# Side-chain swaps in a nanobody designed against a GIY-YIG domain-containing protein

The starting design was a 116-residue nanobody, modelled against a GIY-YIG domain-containing protein with its CDR3 loop lying along a target strand.

Target sequence: MDDDTVYYVYILETKVKKSGKIKYYTGYTSDLYKRLRQHKENRGAKFCRGKKIKLKYFETHFTRSEAMRRELEIKALTHAEKAKLISTFQNG

Starting nanobody: QLQLVESGGGLVQAGGSMRLSCAASGSISRSVMGWHRQAPGKQRELVAAIDNKGGLYDDSVKGRFTISRDNTKNTVYLQMNSLKVEDTAVYYCARLSRGSREFDYWGQGTQVTVSS

In silico complex, binder last:
Amino acid sequence: MDDDTVYYVYILETKVKKSGKIKYYTGYTSDLYKRLRQHKENRGAKFCRGKKIKLKYFETHFTRSEAMRRELEIKALTHAEKAKLISTFQNG
Amino acid sequence: QLQLVESGGGLVQAGGSMRLSCAASGSISRSVMGWHRQAPGKQRELVAAIDNKGGLYDDSVKGRFTISRDNTKNTVYLQMNSLKVEDTAVYYCARLSRGSREFDYWGQGTQVTVSS
Repeated sequence: MDDDTVYYVYILETKVKKSGKIKYYTGYTSDLYKRLRQHKENRGAKFCRGKKIKLKYFETHFTRSEAMRRELEIKALTHAEKAKLISTFQNG
Repeated sequence: QLQLVESGGGLVQAGGSMRLSCAASGSISRSVMGWHRQAPGKQRELVAAIDNKGGLYDDSVKGRFTISRDNTKNTVYLQMNSLKVEDTAVYYCARLSRGSREFDYWGQGTQVTVSS
């Protein structure tokens, strides 16, 4: 009785318009397309509001609990460690 | 071991259309499938991905490219319309297995060249 739901943990690159500073936002969702649209329409997380955003990383999980746990793990990573995850995702 | 083979690349004039195909040697129905590209002198970037709910796209191709798949044929497609010179790149098909943290299988790539 496995459901077919894919749970995502993702990283957005956000660019602060005034300073140009890049910060990473971590989230989870069961509908990545809808969540990205919310972020781009400034209806997503407050952290992303008014910033230029780009999806840089995602991974999948079988359950909501695994995705939530992984989100916390990734949020605890340093900027450099998140950049390393992004690099492995982009370059294979 | 899953194999992915891209086809359909080639030379096309700007404004034209092209369809890429990615044939998988096994089932892709429980996977997120993606198309990536690497332009000369640039890092590889995700162009589009598809799961059971639909496709997502990089901003640079949204409205021009459409990702689709046929799970009965284990094939993923990328329809590319209104092509631009900056779309010139090697295009790679890749699989992200359900529950995986990275794309775990990659094709060899197919060259797309858009001439002005």

Numbering is sequential along each chain and follows no antibody scheme. Residues belong to the nanobody unless identified as the target's.

The CDR3 backbone formed hydrogen bonds with target Tyr57 and Thr60, while Val32, Leu46, Leu96 and Phe103 gathered around target Phe58. In CDR2, Asp51 hydrogen-bonded to target Tyr8, and Leu56 rested against a target helix at Leu32.

All structures and outcomes were computed, with each effect taken from a predicted interface score and none confirmed by experiment. Each step was made on, and compared with, the best design up to that point, called the parent.

## Step 1: asparagine 52 to valine, phenylalanine 103 to methionine

These swaps left the modelled interface about level, and the parent was kept. Phe103 had lain against target Phe58 and Phe89, whereas neither new residue held a lasting contact. Gains elsewhere, including a salt bridge from Glu45 to target Lys54, may have offset the loss.

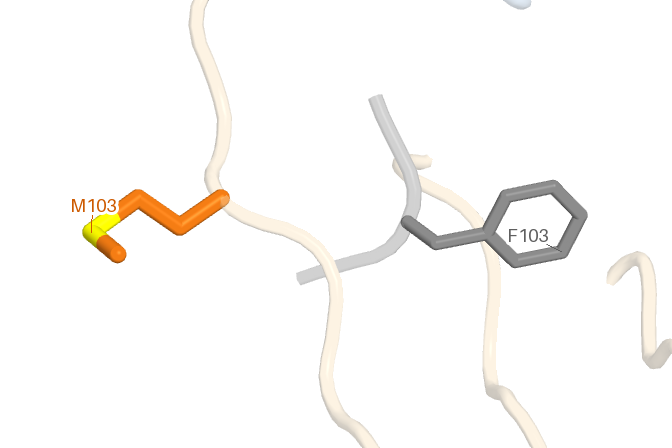
Phenylalanine 103 to methionine, with the parent laid onto the new pose, the old side chain gray and the new orange; target residues, blue in other close-ups, are too distant to appear. Throughout, dashed lines are the polar contacts of just the one model drawn; the description keeps to bonds found in a majority of the models.

## Step 2: tyrosine 57 to isoleucine, glycine 99 to serine, serine 100 to alanine

Predicted binding was weaker with this trio, which was dropped. Gly99 and Ser100 had hydrogen-bonded through their backbones to target Thr60, while the nanobody's Tyr57 had no regular partner. The variant could not be placed reliably, so disturbance of the CDR3 tip was only a possible cause.

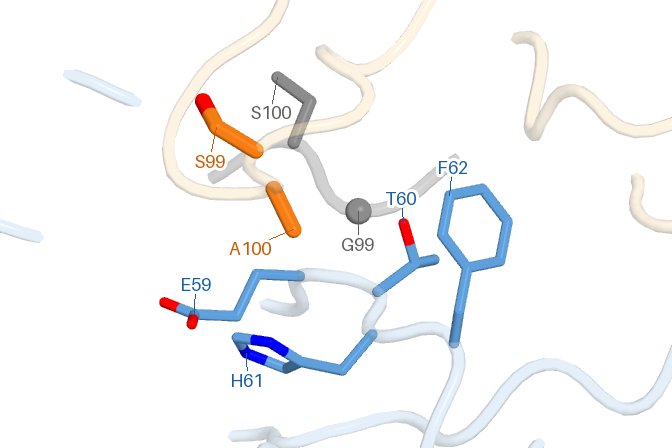
Serine 100 to alanine and glycine 99 to serine, beside target Glu59 through Phe62.

## Step 3: leucine 56 to aspartate, glycine 99 to threonine

This pair gave a poorer predicted binder and was discarded. No dependable pose emerged. Aspartate put a charge where leucine had met the nonpolar target Leu32, and threonine added a branched side chain near target Thr60; either could have been responsible.

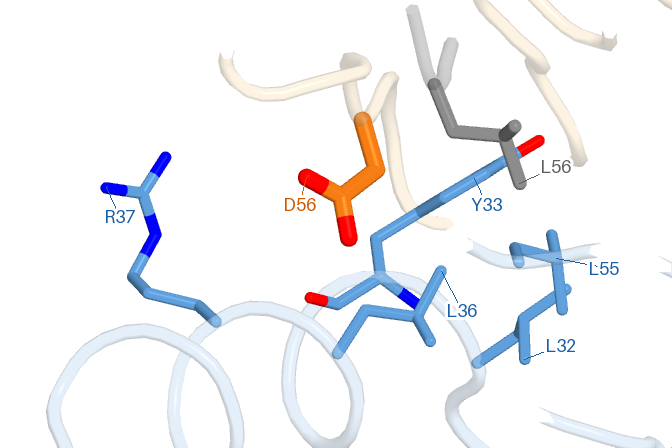
Leucine 56 to aspartate, near target Leu32, Tyr33 and Leu36.

## Step 4: glycine 99 to tryptophan

With tryptophan as the only swap, the modelled interface deteriorated, and glycine stayed. The binding geometry was again uncertain. Glycine has no side chain and permits unusual backbone angles, which may have let the loop approach target Thr60 closely enough to hydrogen-bond.

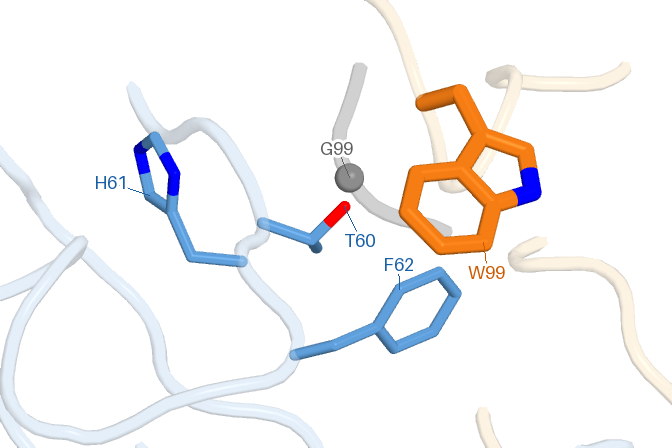
Glycine 99 to tryptophan, with target Thr60, His61 and Phe62.

## Step 5: arginine 101 to lysine

Lysine left predicted binding essentially unchanged and was not adopted. Like arginine, it made a backbone hydrogen bond to target Tyr57, leaned on target Glu59 and held a positive charge near target Arg70. Any repulsion there presumably persisted.

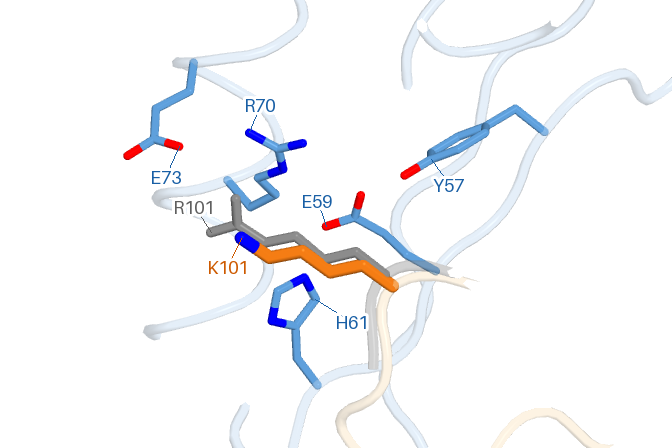
Arginine 101 to lysine, among target Tyr57, Glu59 and Arg70.

## Step 6: leucine 56 to valine, arginine 98 to threonine, arginine 101 to histidine

This variant was comparable by the score, so the parent stood. Val56 reached target Tyr33 and Leu36 as well as Leu32. Thr98 lay along target Thr60 to Phe62 but lacked arginine's hydrogen bond to the backbone of target Asp3. His101 removed the like-charge pairing with target Arg70, yet lost the backbone bond to target Tyr57. Gains and losses may have cancelled.

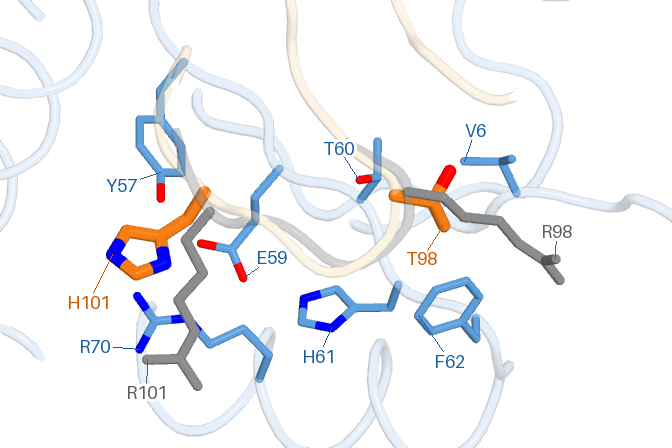
Arginine 101 to histidine and arginine 98 to threonine, with target Tyr57, Glu59, Phe62 and Arg70.

## Step 7: serine 100 to alanine

Alanine made no appreciable difference to the modelled interface, and serine was retained. The hydrogen bonds to target Thr60 came from the backbone and survived the swap, suggesting that the serine hydroxyl contributed little in this parent.

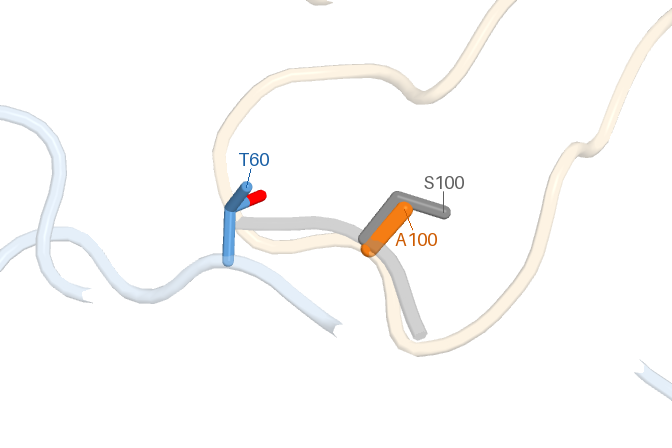
Serine 100 to alanine, next to target Thr60.

## Step 8: leucine 56 to isoleucine, serine 97 to alanine

The modelled interface improved, and both swaps entered the parent. Leucine had met only target Leu32, whereas Ile56 also covered target Tyr33 and Leu36. Ala97 preserved the backbone bond to target Thr60, and Asp58 gained a salt bridge to target Lys54. A beta-branched side chain seemed to fit this nonpolar helix face, as valine had, though neither swap was tested alone.

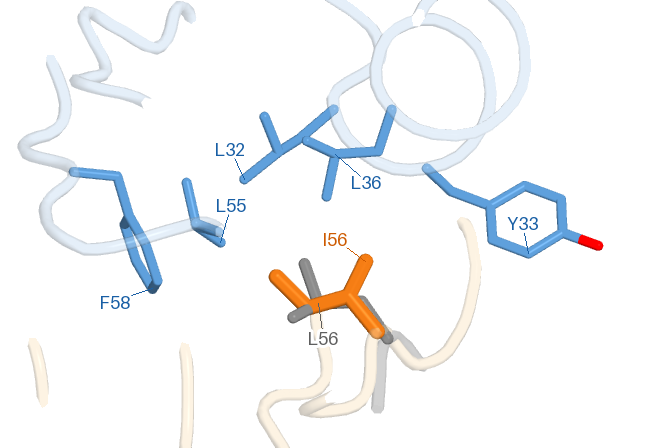
Leucine 56 to isoleucine, against target Leu32, Tyr33 and Leu36.

## Step 9: serine 100 to alanine, phenylalanine 103 to proline

This combination was inferior by the score and was set aside. Pro103 maintained the contact with target Phe89, but Ala100 lost the backbone bonds to target Thr60 and only grazed the strand. Since alanine alone had been tolerated earlier, pairing it with a rigid proline may have shifted the loop.

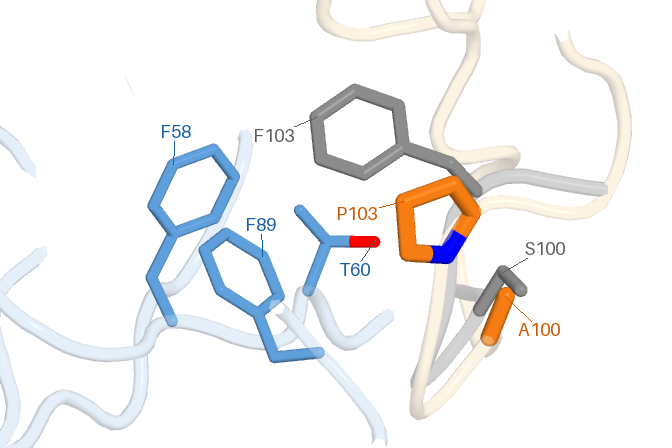
Serine 100 to alanine and phenylalanine 103 to proline, with target Phe58, Thr60 and Phe89.

## Step 10: glycine 54 to glutamine, leucine 96 to glutamine

The two glutamines produced a better predicted binder, which became the parent. Gln54 settled against target Tyr33, where glycine had offered no stable contact. Gln96 stayed against target Phe58, as leucine had, and added hydrogen bonds to the target backbone at Phe58 and Thr60 and to that threonine's side chain. An amide can satisfy a strand's exposed polar groups as leucine cannot, although either swap could have supplied the gain.

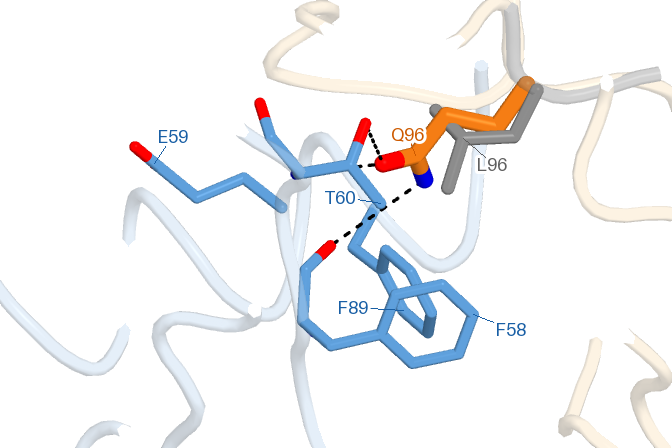
Leucine 96 to glutamine, beside target Phe58, Glu59 and Thr60.

## Step 11: arginine 30 to glycine, isoleucine 56 to leucine, arginine 101 to tyrosine

Predicted binding was far weaker, and none of these swaps was kept. Leu56 gave up target Tyr33 and Leu36, while Tyr101 touched target Tyr57 and Glu59 without arginine's backbone hydrogen bond. Gly30 lost a marginal contact with target Asp2. The damage could not be assigned to any one swap.

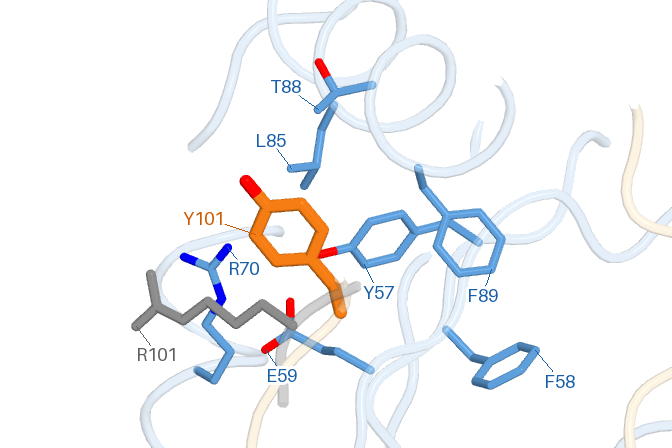
Arginine 101 to tyrosine, near target Tyr57, Glu59 and Arg70.

## Step 12: aspartate 51 to tyrosine, arginine 101 to histidine

The modelled interface deteriorated sharply, leaving the parent in place. Tyr51 traded aspartate's hydrogen bond to target Tyr8 for contacts with target Asp4 and Val6, and Val32 also parted from target Tyr8. His101 left target Glu59 and Arg70 and hydrogen-bonded to target Tyr57 and Thr88. Because histidine had been tolerated in step 6, the bulky tyrosine was the likelier, though unproven, cause.

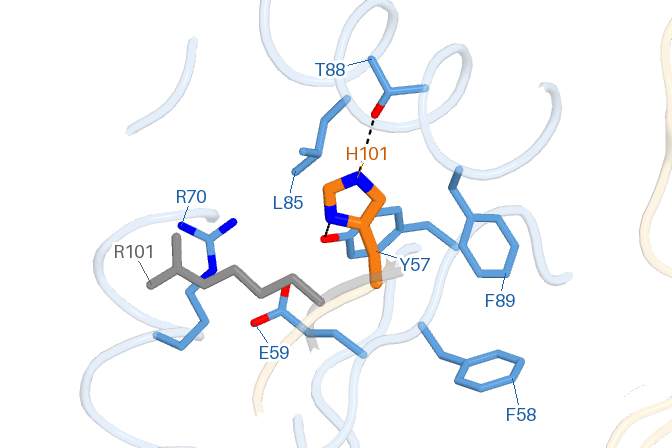
Arginine 101 to histidine, with target Tyr57, Thr88 and Phe89.

## Step 13: arginine 98 to histidine

This single swap was superior by the score and was carried forward. Arginine had touched target Phe62 and hydrogen-bonded to the target backbone at Asp3 and Thr5; histidine instead nestled against target Val6 and Phe62. A compact ring apparently suited this nonpolar patch, even though some CDR3 hydrogen bonds to target Thr60 disappeared.

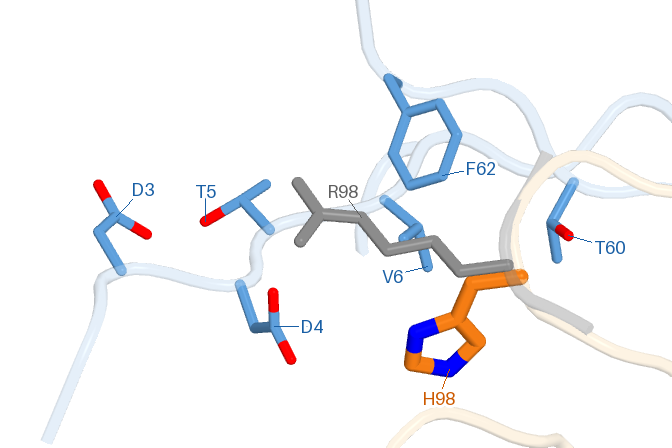
Arginine 98 to histidine, among target Asp3, Thr5, Val6 and Phe62.

## Step 14: glutamine 96 to arginine, glutamate 102 to valine

These swaps made a much poorer predicted binder and were rejected. Arg96 rested on target Thr60 but lost glutamine's packing and hydrogen bond at target Phe58. Val102 made no persistent contact, but glutamate had only brushed target Thr88, so the loss at position 96 probably mattered more.

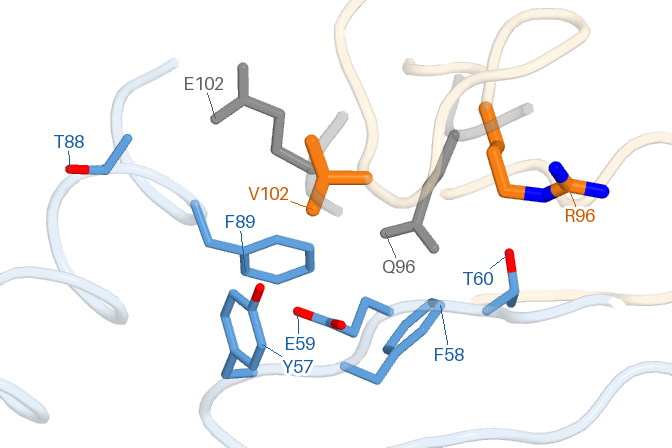
Glutamine 96 to arginine and glutamate 102 to valine, with target Phe58, Thr60 and Thr88.

## Step 15: glutamine 54 to leucine, isoleucine 56 to phenylalanine, glycine 99 to alanine

The triple variant was far inferior by the score and went no further. Its pose was too uncertain for new contacts to be read. The CDR2 swaps may have spoiled the fit around target Tyr33, but every replacement of Gly99 had accompanied such uncertainty, hinting that even a methyl group was unwelcome beside target Thr60.

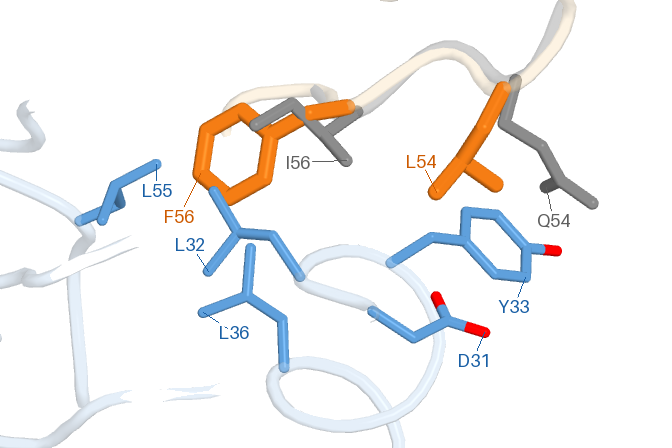
Isoleucine 56 to phenylalanine and glutamine 54 to leucine, laid onto the parent's pose near target Leu32, Tyr33 and Leu36.

## Step 16: histidine 98 to tyrosine, glutamate 102 to arginine, phenylalanine 103 to proline

Predicted binding was stronger, and this variant became the parent. Tyr98 kept a ring against target Val6 and Phe62. Arg102 turned a glancing contact with target Thr88 into packing and a hydrogen bond. Pro103 released target Phe58 but held target Phe89, which framework His36 now also reached. The individual contributions were not separated, but proline was evidently tolerable here, with Ser100 intact.

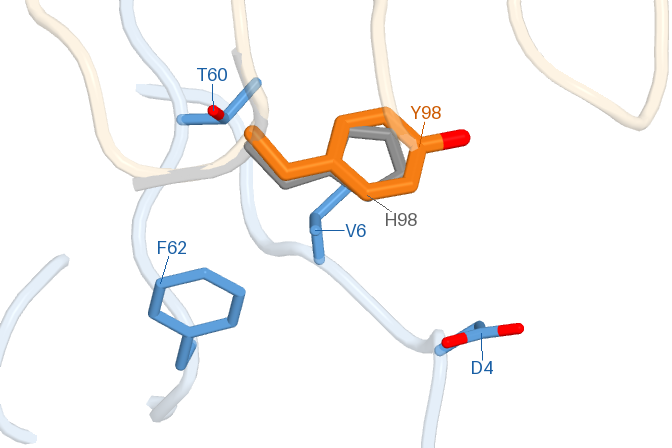
Histidine 98 to tyrosine, against target Val6 and Phe62.

## Step 17: glutamine 96 to histidine, tyrosine 98 to valine

With these swaps the modelled interface deteriorated, and the parent remained. His96 touched target Phe58 and Thr60 but lacked glutamine's hydrogen bond to the target backbone, and the smaller Val98 kept target Phe62 while losing target Val6. Added backbone bonds from residues 97, 99 and 100 to target Thr60 apparently did not compensate.

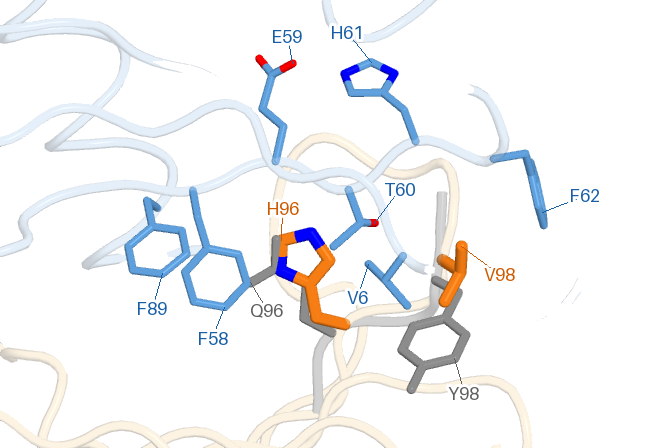
Tyrosine 98 to valine and glutamine 96 to histidine, with target Val6, Phe58, Thr60 and Phe62.

## The accumulated swaps and what the target favored

The best design came from step 16 and was a far better predicted binder than the start, with a confidently modelled interface. Its new residues were Gln54, Ile56, Gln96, Ala97, Tyr98, Arg102 and Pro103.

Final nanobody: QLQLVESGGGLVQAGGSMRLSCAASGSISRSVMGWHRQAPGKQRELVAAIDNKQGIYDDSVKGRFTISRDNTKNTVYLQMNSLKVEDTAVYYCARQAYGSRRPDYWGQGTQVTVSS

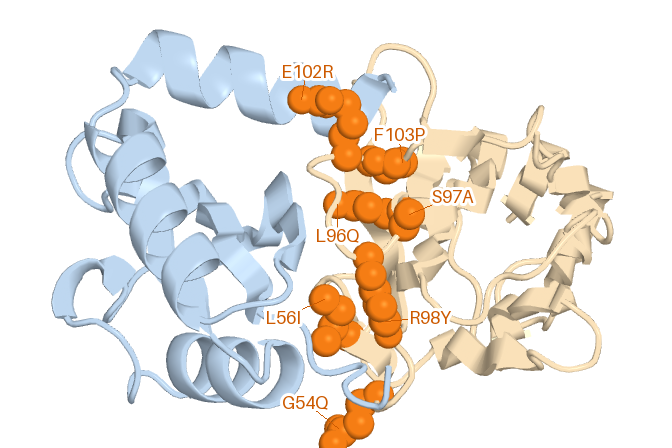
The whole final complex, with the target pale blue, the nanobody pale orange and side chains that differ from the start as orange spheres.

The predictions favored a CDR3 backbone hydrogen-bonded along the target strand from Tyr57 to Thr60, with glycine at 99 and a small residue, most safely serine, at 100. Around this core, they favored glutamine at 96 to bond with the backbone of target Phe58, and an aromatic ring at 98 to cover target Val6 and Phe62. Only at position 98 did a lone swap produce a gain. Arginine and lysine served about equally at 101, while Arg102 and Pro103 met target Thr88 and Phe89 as part of a favorable combination.

In CDR2, the preferred design had aspartate at 51 for target Tyr8, glutamine at 54 against target Tyr33, and a beta-branched nonpolar residue at 56 across target Leu32, Tyr33 and Leu36. Acidic residues at 45, 58 and 59 complemented target Lys54 and Lys40.

The predictions argued most consistently against replacing Gly99. Less certainly, because the swaps came in groups, they disfavored a bulky ring at 51, aspartate or phenylalanine at 56, arginine or histidine at 96, tyrosine at 101, and alanine at 100 together with proline at 103.